Target, a STAS domain-containing protein from Fibrobacter sp.: MSEVDNLALEVTLKNSEDTPLLELTGRIVDADVKKFQRRIEQLYKKKHQQIVVDVSHATFMDSHGLGTIVYYHTLMQKEKRVLVILNANPDRASYLNRLFELTNLDKVLKIVQHL

Starting binder, a 75-residue minibinder: MKKKEIKKKLKEIKKNYPKFAKKLEKYSNSGVDIREILLKLGFYFFAAEDEEIRKEGREAFDELLKLVQEEIKEN

Computed backbone of the complex, before any changes:
Amino acid sequence: MSEVDNLALEVTLKNSEDTPLLELTGRIVDADVKKFQRRIEQLYKKKHQQIVVDVSHATFMDSHGLGTIVYYHTLMQKEKRVLVILNANPDRASYLNRLFELTNLDKVLKIVQHL
Amino acid sequence: MKKKEIKKKLKEIKKNYPKFAKKLEKYSNSGVDIREILLKLGFYFFAAEDEEIRKEGREAFDELLKLVQEEIKEN
């Protein structure tokens, strides 16, 4: 069974000591967004200066997923902390690359192709 | 994103979500920059104490995002 056939979002925490990286794999939609929200809230409360959200393997994001990123970006920015969005997907036509470009959020969010 | 489509959607949001529209006007009175709208109102969509404002904000955020999603499908 290919990863595309699995609709469930997987949220994996990596590099947790100084700069935690939260890896999102799959579709960031509906009730599964709560998995992402709980994990990023936990990291936010630990007061890390930098949190990385890796969307390189995410295939879709609904308004709740995007809103969560915007919410924590804004919250952390007010506290002089940085939310970094890692998107290593080189396909400029991919959903997430198009989403960030068309919303112009790529001009405000710190989106990088590599760390 | 075309300014005309954003302006049209904002008019519809004003009609359909009056409590939320007042928040939108406060943060984006002169602009139709969807980036600015999403950033400023995303915080309010999830943090507002009034449940009706949260609901209206979430639905309006969804409607704005649908313009982007439709453009992705068309291209």

The site is mostly helical. One stretch of the target, from Ser63 to about Thr74, presents the small Gly67 alongside Leu66, Val70 and Tyr71. A second, from Tyr95 to Val108, offers several leucines together with Thr103 and Asn104. The starting binder covers them with its third and fourth helices, chiefly through hydrophobic side chains. All structures here are computed, and every verdict on binding comes from scoring those modelled interfaces rather than from measurement.

What does L38I do in the binder's third helix?

Prediction: The variant is level with the starting binder by the score. Leu38 rests against the target's Thr103, whereas isoleucine makes no lasting contact, and the binder's Ile34 and Arg35 lose their hold on the target's Thr103 and Val108, respectively. These losses seem to cost little, and the starting binder remains the working design.

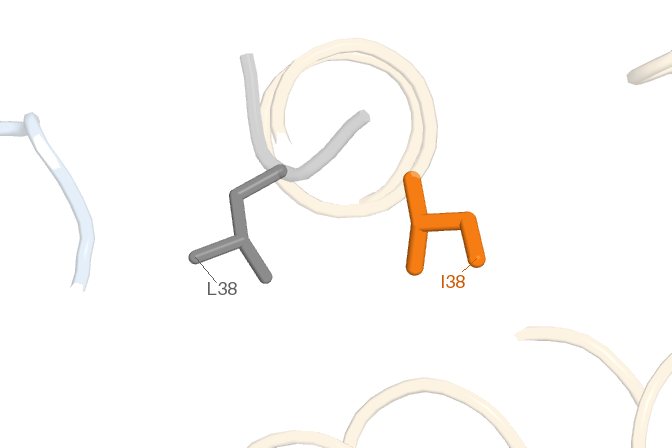
L38I with the old binder laid onto the new pose and no target residue near enough to draw; close-ups show the old side chain in gray, the new in orange and target residues in blue. Here and below, any dashes link polar atoms that lie close in one sampled model; the description keeps to bonds found in a majority of the models.

How does R35S, in the same helix, compare?

Prediction: By the score, it is superior. Arg35 lies against the target's Asn104 and Val108. Serine meets Asn104 and Leu105, and its backbone forms a hydrogen bond with the backbone of the target's Thr103, although the binder's Leu39 loses contact with Leu105. A short side chain probably lets the two main chains come close enough to pair. R35S enters the working design.

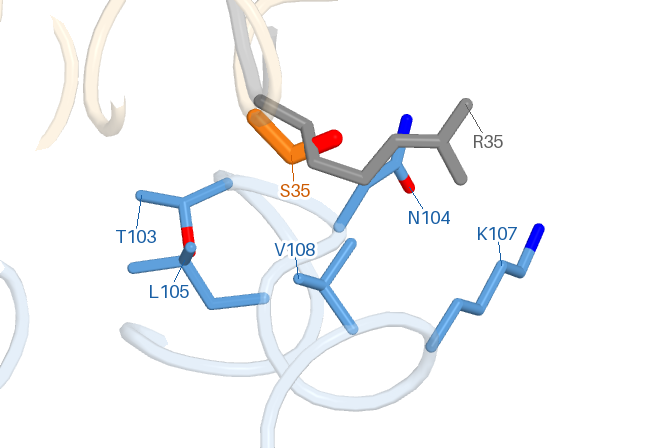
R35S beside the target's Thr103, Asn104, Leu105, Lys107 and Val108.

What follows from L67V in the fourth helix?

Prediction: This variant is inferior by the score. Neither residue holds a contact with the target, so the interface does not explain the result. Valine is less favorable in helices than leucine and may support the binder's fold less well. Leu67 stays.

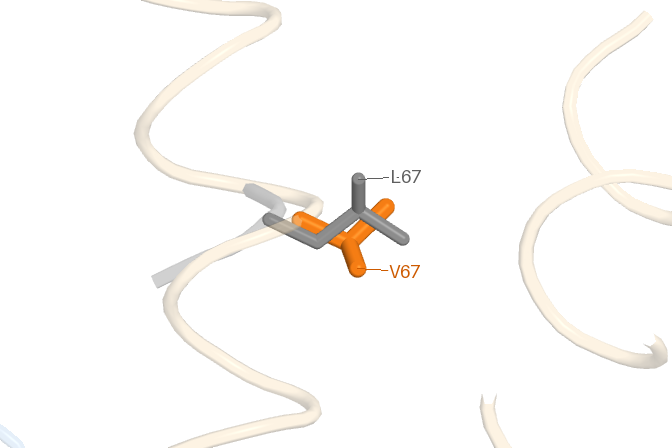
L67V, with no target residue close enough to be drawn.

What about N75H, at the binder's C-terminus?

Prediction: The score rates it inferior. Asn75 only grazes the target's Arg98, while His75 makes a hydrogen bond to it involving the backbone. The contacts leave the decline unexplained, but they show that an added hydrogen bond need not improve a design. The replacement is dropped.

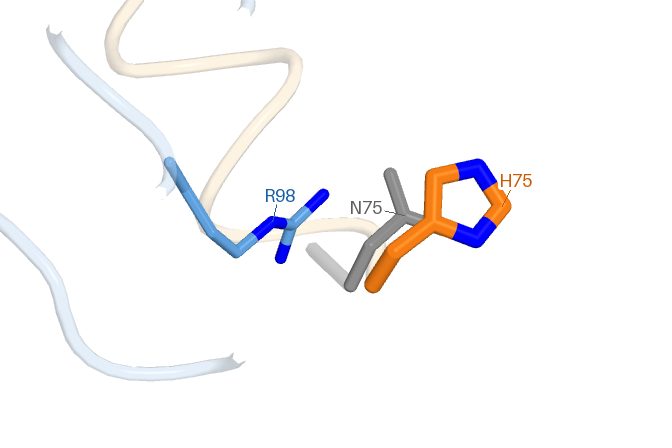
N75H next to the target's Arg98.

How does the binder fare with L39Q+F46Y+F61D?

Prediction: It is far inferior by the score, and the complex can no longer be modelled reliably. In the working design, Leu39 covers the target's Val70 and Val108, Phe46 covers Gly67, Thr68 and Tyr71, and Phe61 covers Ser63, Leu66 and Gly67. All three replacements add polarity, and burying an aspartate could be especially costly, though the blame cannot be divided. None is kept.

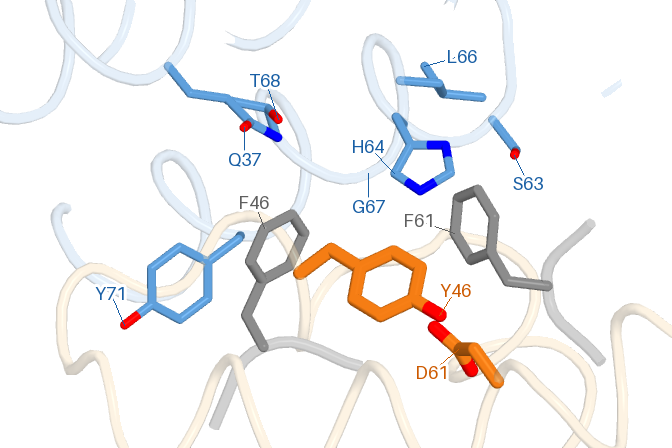
F46Y and F61D, with the variant laid onto the earlier pose, near the target's Ser63, Leu66, Gly67, Thr68 and Tyr71.

What happens with F46E?

Prediction: The variant comes out inferior by the score. Glutamate still reaches the target's Tyr71 but gives up Gly67 and Thr68. Glycine leaves room on a helix surface that a flat ring can fill, and a flexible, charged side chain is probably a poor substitute. Phe46 remains.

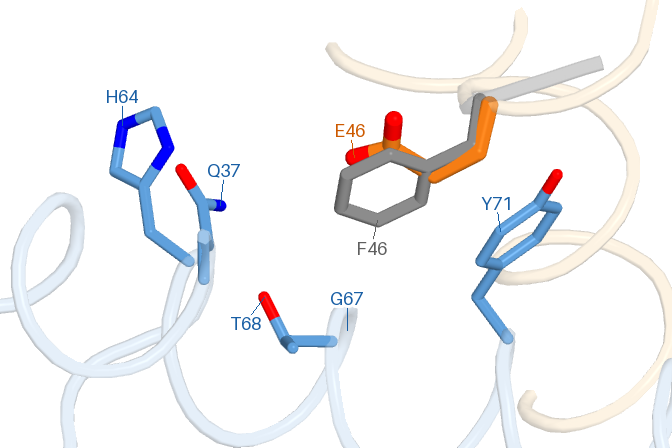
F46E with the target's Gln37, His64, Gly67, Thr68 and Tyr71.

What is the effect of F45W, one position earlier?

Prediction: By the score, this variant is far superior. Phe45 touches only the target's His64, while tryptophan spans both His64 and Ser63. The binder's Phe61 also gains contact with the target's Val70. The larger ring plausibly covers more surface and helps seat the neighboring side chains. F45W is carried forward.

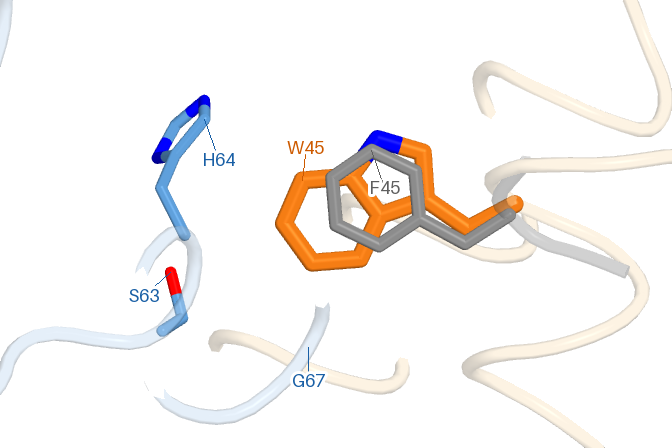
F45W beside the target's Ser63, His64 and Gly67.

Where does L39I+A48G leave the design?

Prediction: The pair is superior by the score. Ile39 keeps the target's Val70 and, in this model, trades Val108 for Leu105. Position 48, in a binder loop, makes no persistent contact either way. The binder's Ile34 gains the target's Asn104, while its Leu65 and Gln69 lose close packing with the target's Asp62 and Tyr95. A better hydrophobic fit or a more flexible loop could be responsible, and both replacements join the working design.

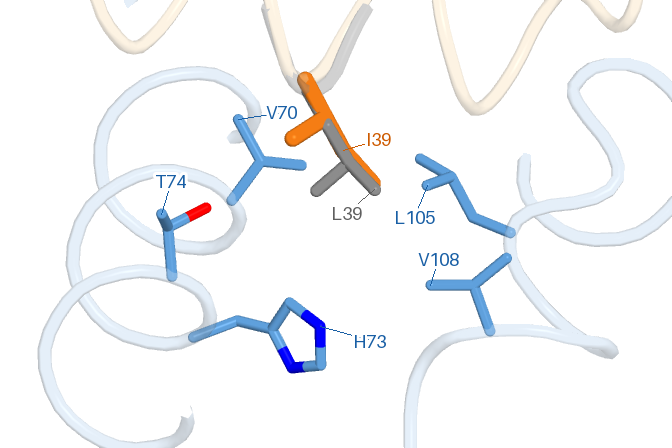
L39I among the target's Val70, His73, Thr74, Leu105 and Val108.

How does I34F+D62N perform?

Prediction: The score marks it as inferior. Phe34 retains the target's Thr103 but loses Asn104. Asn62 still hydrogen-bonds to the target's Ser63, though it fits less closely against it than aspartate does. The added bulk at 34 or the lost charge at 62 may be the cause, and neither replacement is adopted.

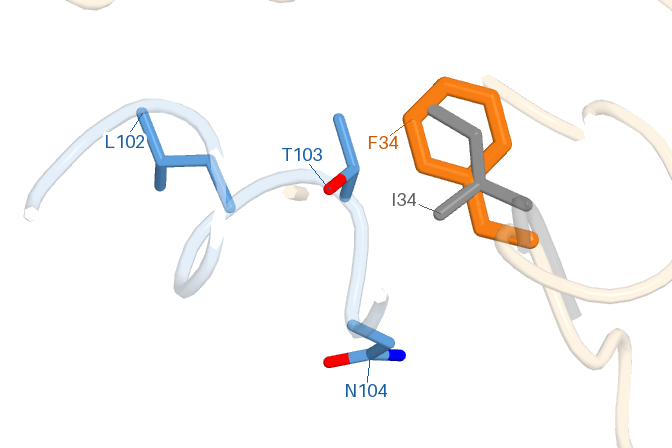
I34F near the target's Leu102, Thr103 and Asn104.

What comes of F61I+V68M+E71D, all in the fourth helix?

Prediction: This combination is far inferior by the score, with no trustworthy placement on the target. Beforehand, Phe61 spans the target's Ser63, Leu66, Gly67 and Val70, Val68 fits against Leu102 and Thr103, and Glu71 leans on Leu102. Ile61 and Met68 are still hydrophobic, which suggests that shape or reach matters too, but no replacement can be singled out. The working design is unchanged.

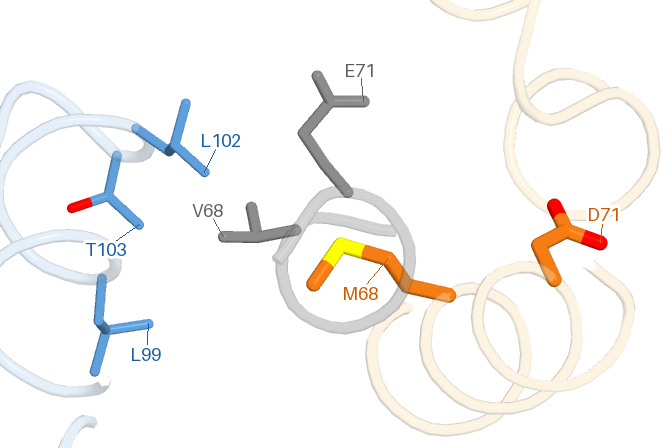
V68M and E71D, with the variant laid onto the earlier pose, near the target's Leu99, Leu102 and Thr103.

What does K2L+F20I+D62E bring?

Prediction: The variant is superior by the score. In the first helix, Leu2 reaches the target's Leu102, where lysine has no regular contact. Position 20, in the second helix, stays off the interface, and Glu62 preserves aspartate's hydrogen bond and close fit to the target's Ser63. The new leucine pairing is an appealing explanation, but it is not tested alone. All three are carried forward.

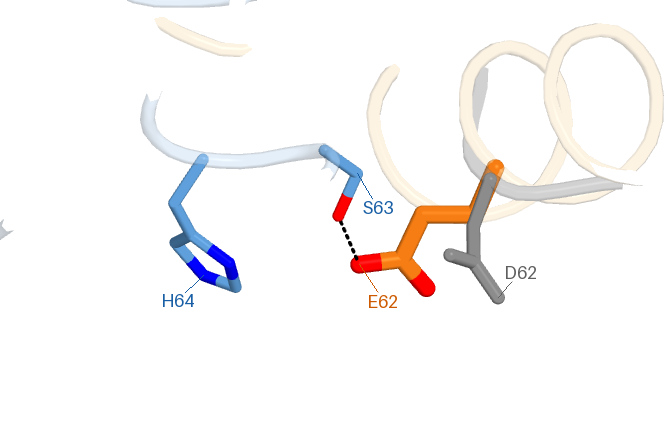
D62E with the target's Ser63 and His64.

How does A21S+D33S+F43Y compare?

Prediction: The score shows essentially no difference. Position 21 stays clear of the target, and loop position 33 only brushes the target's Asn104 with either side chain. Tyr43 keeps phenylalanine's contact with the target's Tyr71 and adds Thr74, without evident benefit. The working design stands.

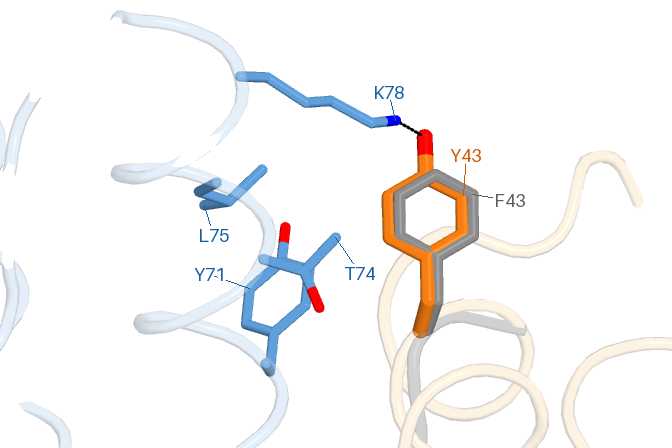
F43Y beside the target's Tyr71, Thr74, Leu75 and Lys78.

What results from F46W+V68H?

Prediction: By the score, the pair is far inferior. Trp46 holds the target's Gly67 and Tyr71 but loses Thr68, and His68 sits against Leu102 and Thr103 as valine does. The binder's Leu2 and Ala47 part from the target's Leu102 and Tyr71, although its Phe43 and Ile72 gain Thr74 and Leu102. Tryptophan may be too bulky here, or histidine too large and polar beside a leucine. Both are discarded.

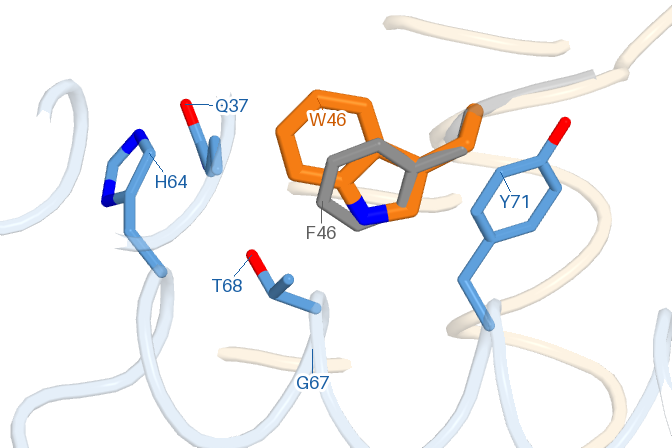
F46W with the target's Gln37, His64, Gly67, Thr68 and Tyr71.

What does F43Y do on its own?

Prediction: It is about equal to the working design by the score. Either ring lies against the target's Tyr71, so the hydroxyl appears to be tolerated without adding anything useful. Phe43 is retained.

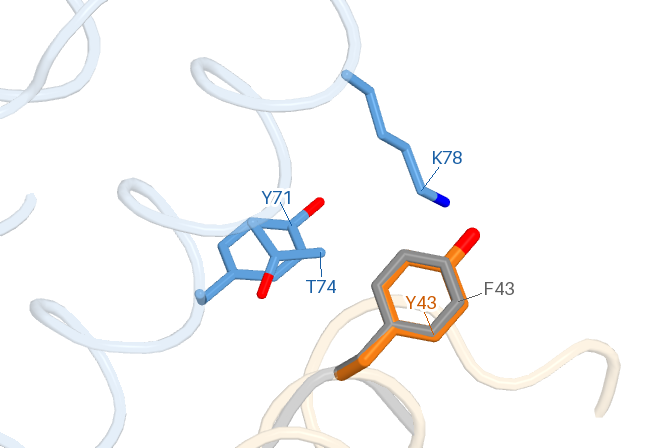
F43Y near the target's Tyr71, Thr74 and Lys78.

What is the outcome of I39V+G42L in the third helix?

Prediction: This variant rates as inferior by the score. Ile39 here contacts the target's Val70, Leu105 and Val108, while valine merely skims Val70 and Thr74. Leu42 presses against the target's Gly67, Val70 and Tyr71, where glycine makes only faint contact. The binder's Phe43 gains the target's Thr74 and Leu75, but its Phe61 loses Leu66 and Gly67, and its Ala47 loses Tyr71. Leucine may crowd out Phe61, or valine may be too short. Ile39 and Gly42 stay.

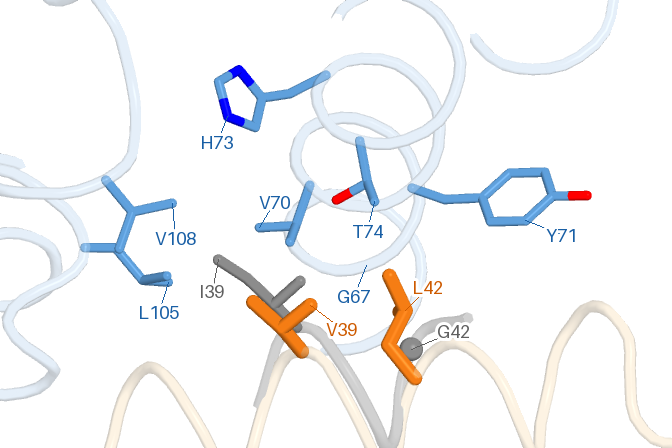
I39V and G42L with the target's Gly67, Val70, Tyr71, Thr74, Leu105 and Val108.

How does L65I+Q69E fare in the fourth helix?

Prediction: The score is practically unchanged. Ile65 meets the target's Ser63 and Leu66 as leucine does, and Glu69 preserves the hydrogen bond to Tyr95. The binder's Glu62 shifts its hydrogen bond from the target's Ser63 to His64, while its Ile39 and Phe61 lose Leu105 and Val70. The replacements keep their own partners, which may explain the tie, and they are not taken up.

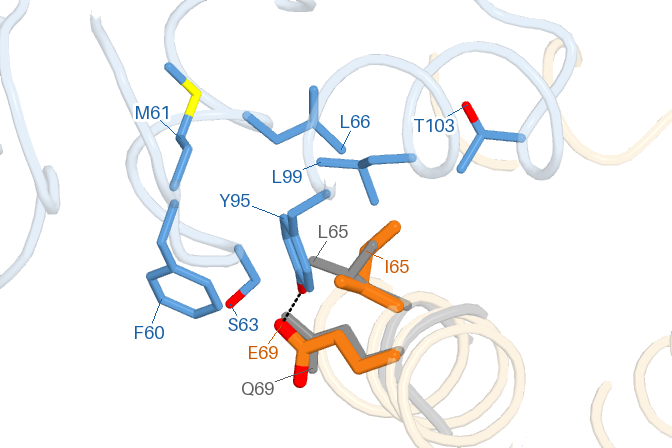
L65I and Q69E near the target's Ser63, Leu66, Tyr95, Leu99 and Thr103.

The best design overall carries K2L+F20I+R35S+L39I+F45W+A48G+D62E. It is far superior to the starting binder by the score, and its interface is predicted with confidence.

Final binder: MLKKEIKKKLKEIKKNYPKIAKKLEKYSNSGVDISEILIKLGFYWFAGEDEEIRKEGREAFEELLKLVQEEIKEN

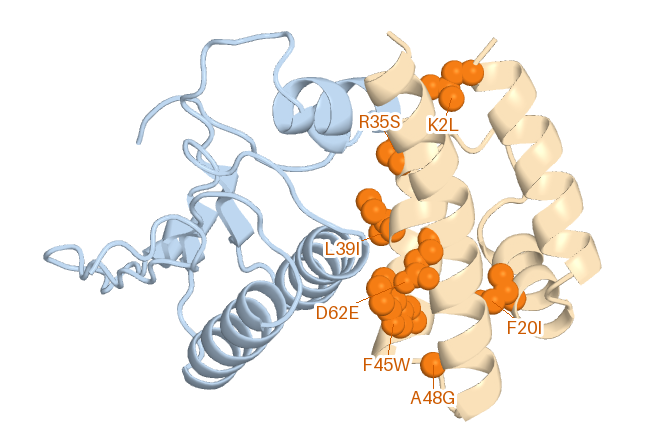
The whole final complex, with the target in pale blue, the binder in pale orange and side chains that differ from the start as orange spheres.

Against this target, the predictions favor aromatic cover along the stretch from Ser63 to Tyr71. The binder's Trp45 lies over the target's Ser63 and His64, its Phe46 over Gly67, Thr68 and Tyr71, and its Phe61 over Ser63, Leu66, Gly67 and Val70. Binder position 43 accepts phenylalanine or tyrosine. Near the target's Thr103, the predictions favor a small serine at binder position 35, with the two backbones hydrogen-bonded. Aliphatic side chains complete the modelled interface, with the binder's Ile39 against the target's Val70, Leu105 and Val108, its Leu2 and Val68 against Leu102, and its Ile72 against Tyr95, Arg98 and Leu99. Binder positions 62 and 69 supply hydrogen bonds to the target's Ser63 and Tyr95.

The single replacements to avoid in the binder are glutamate at 46, valine at 67 and histidine at 75. With less certainty, because they come in combinations, the predictions also argue against replacing Phe61, making position 39 polar or shorter, and adding bulk at 34, 42, 46 or 68.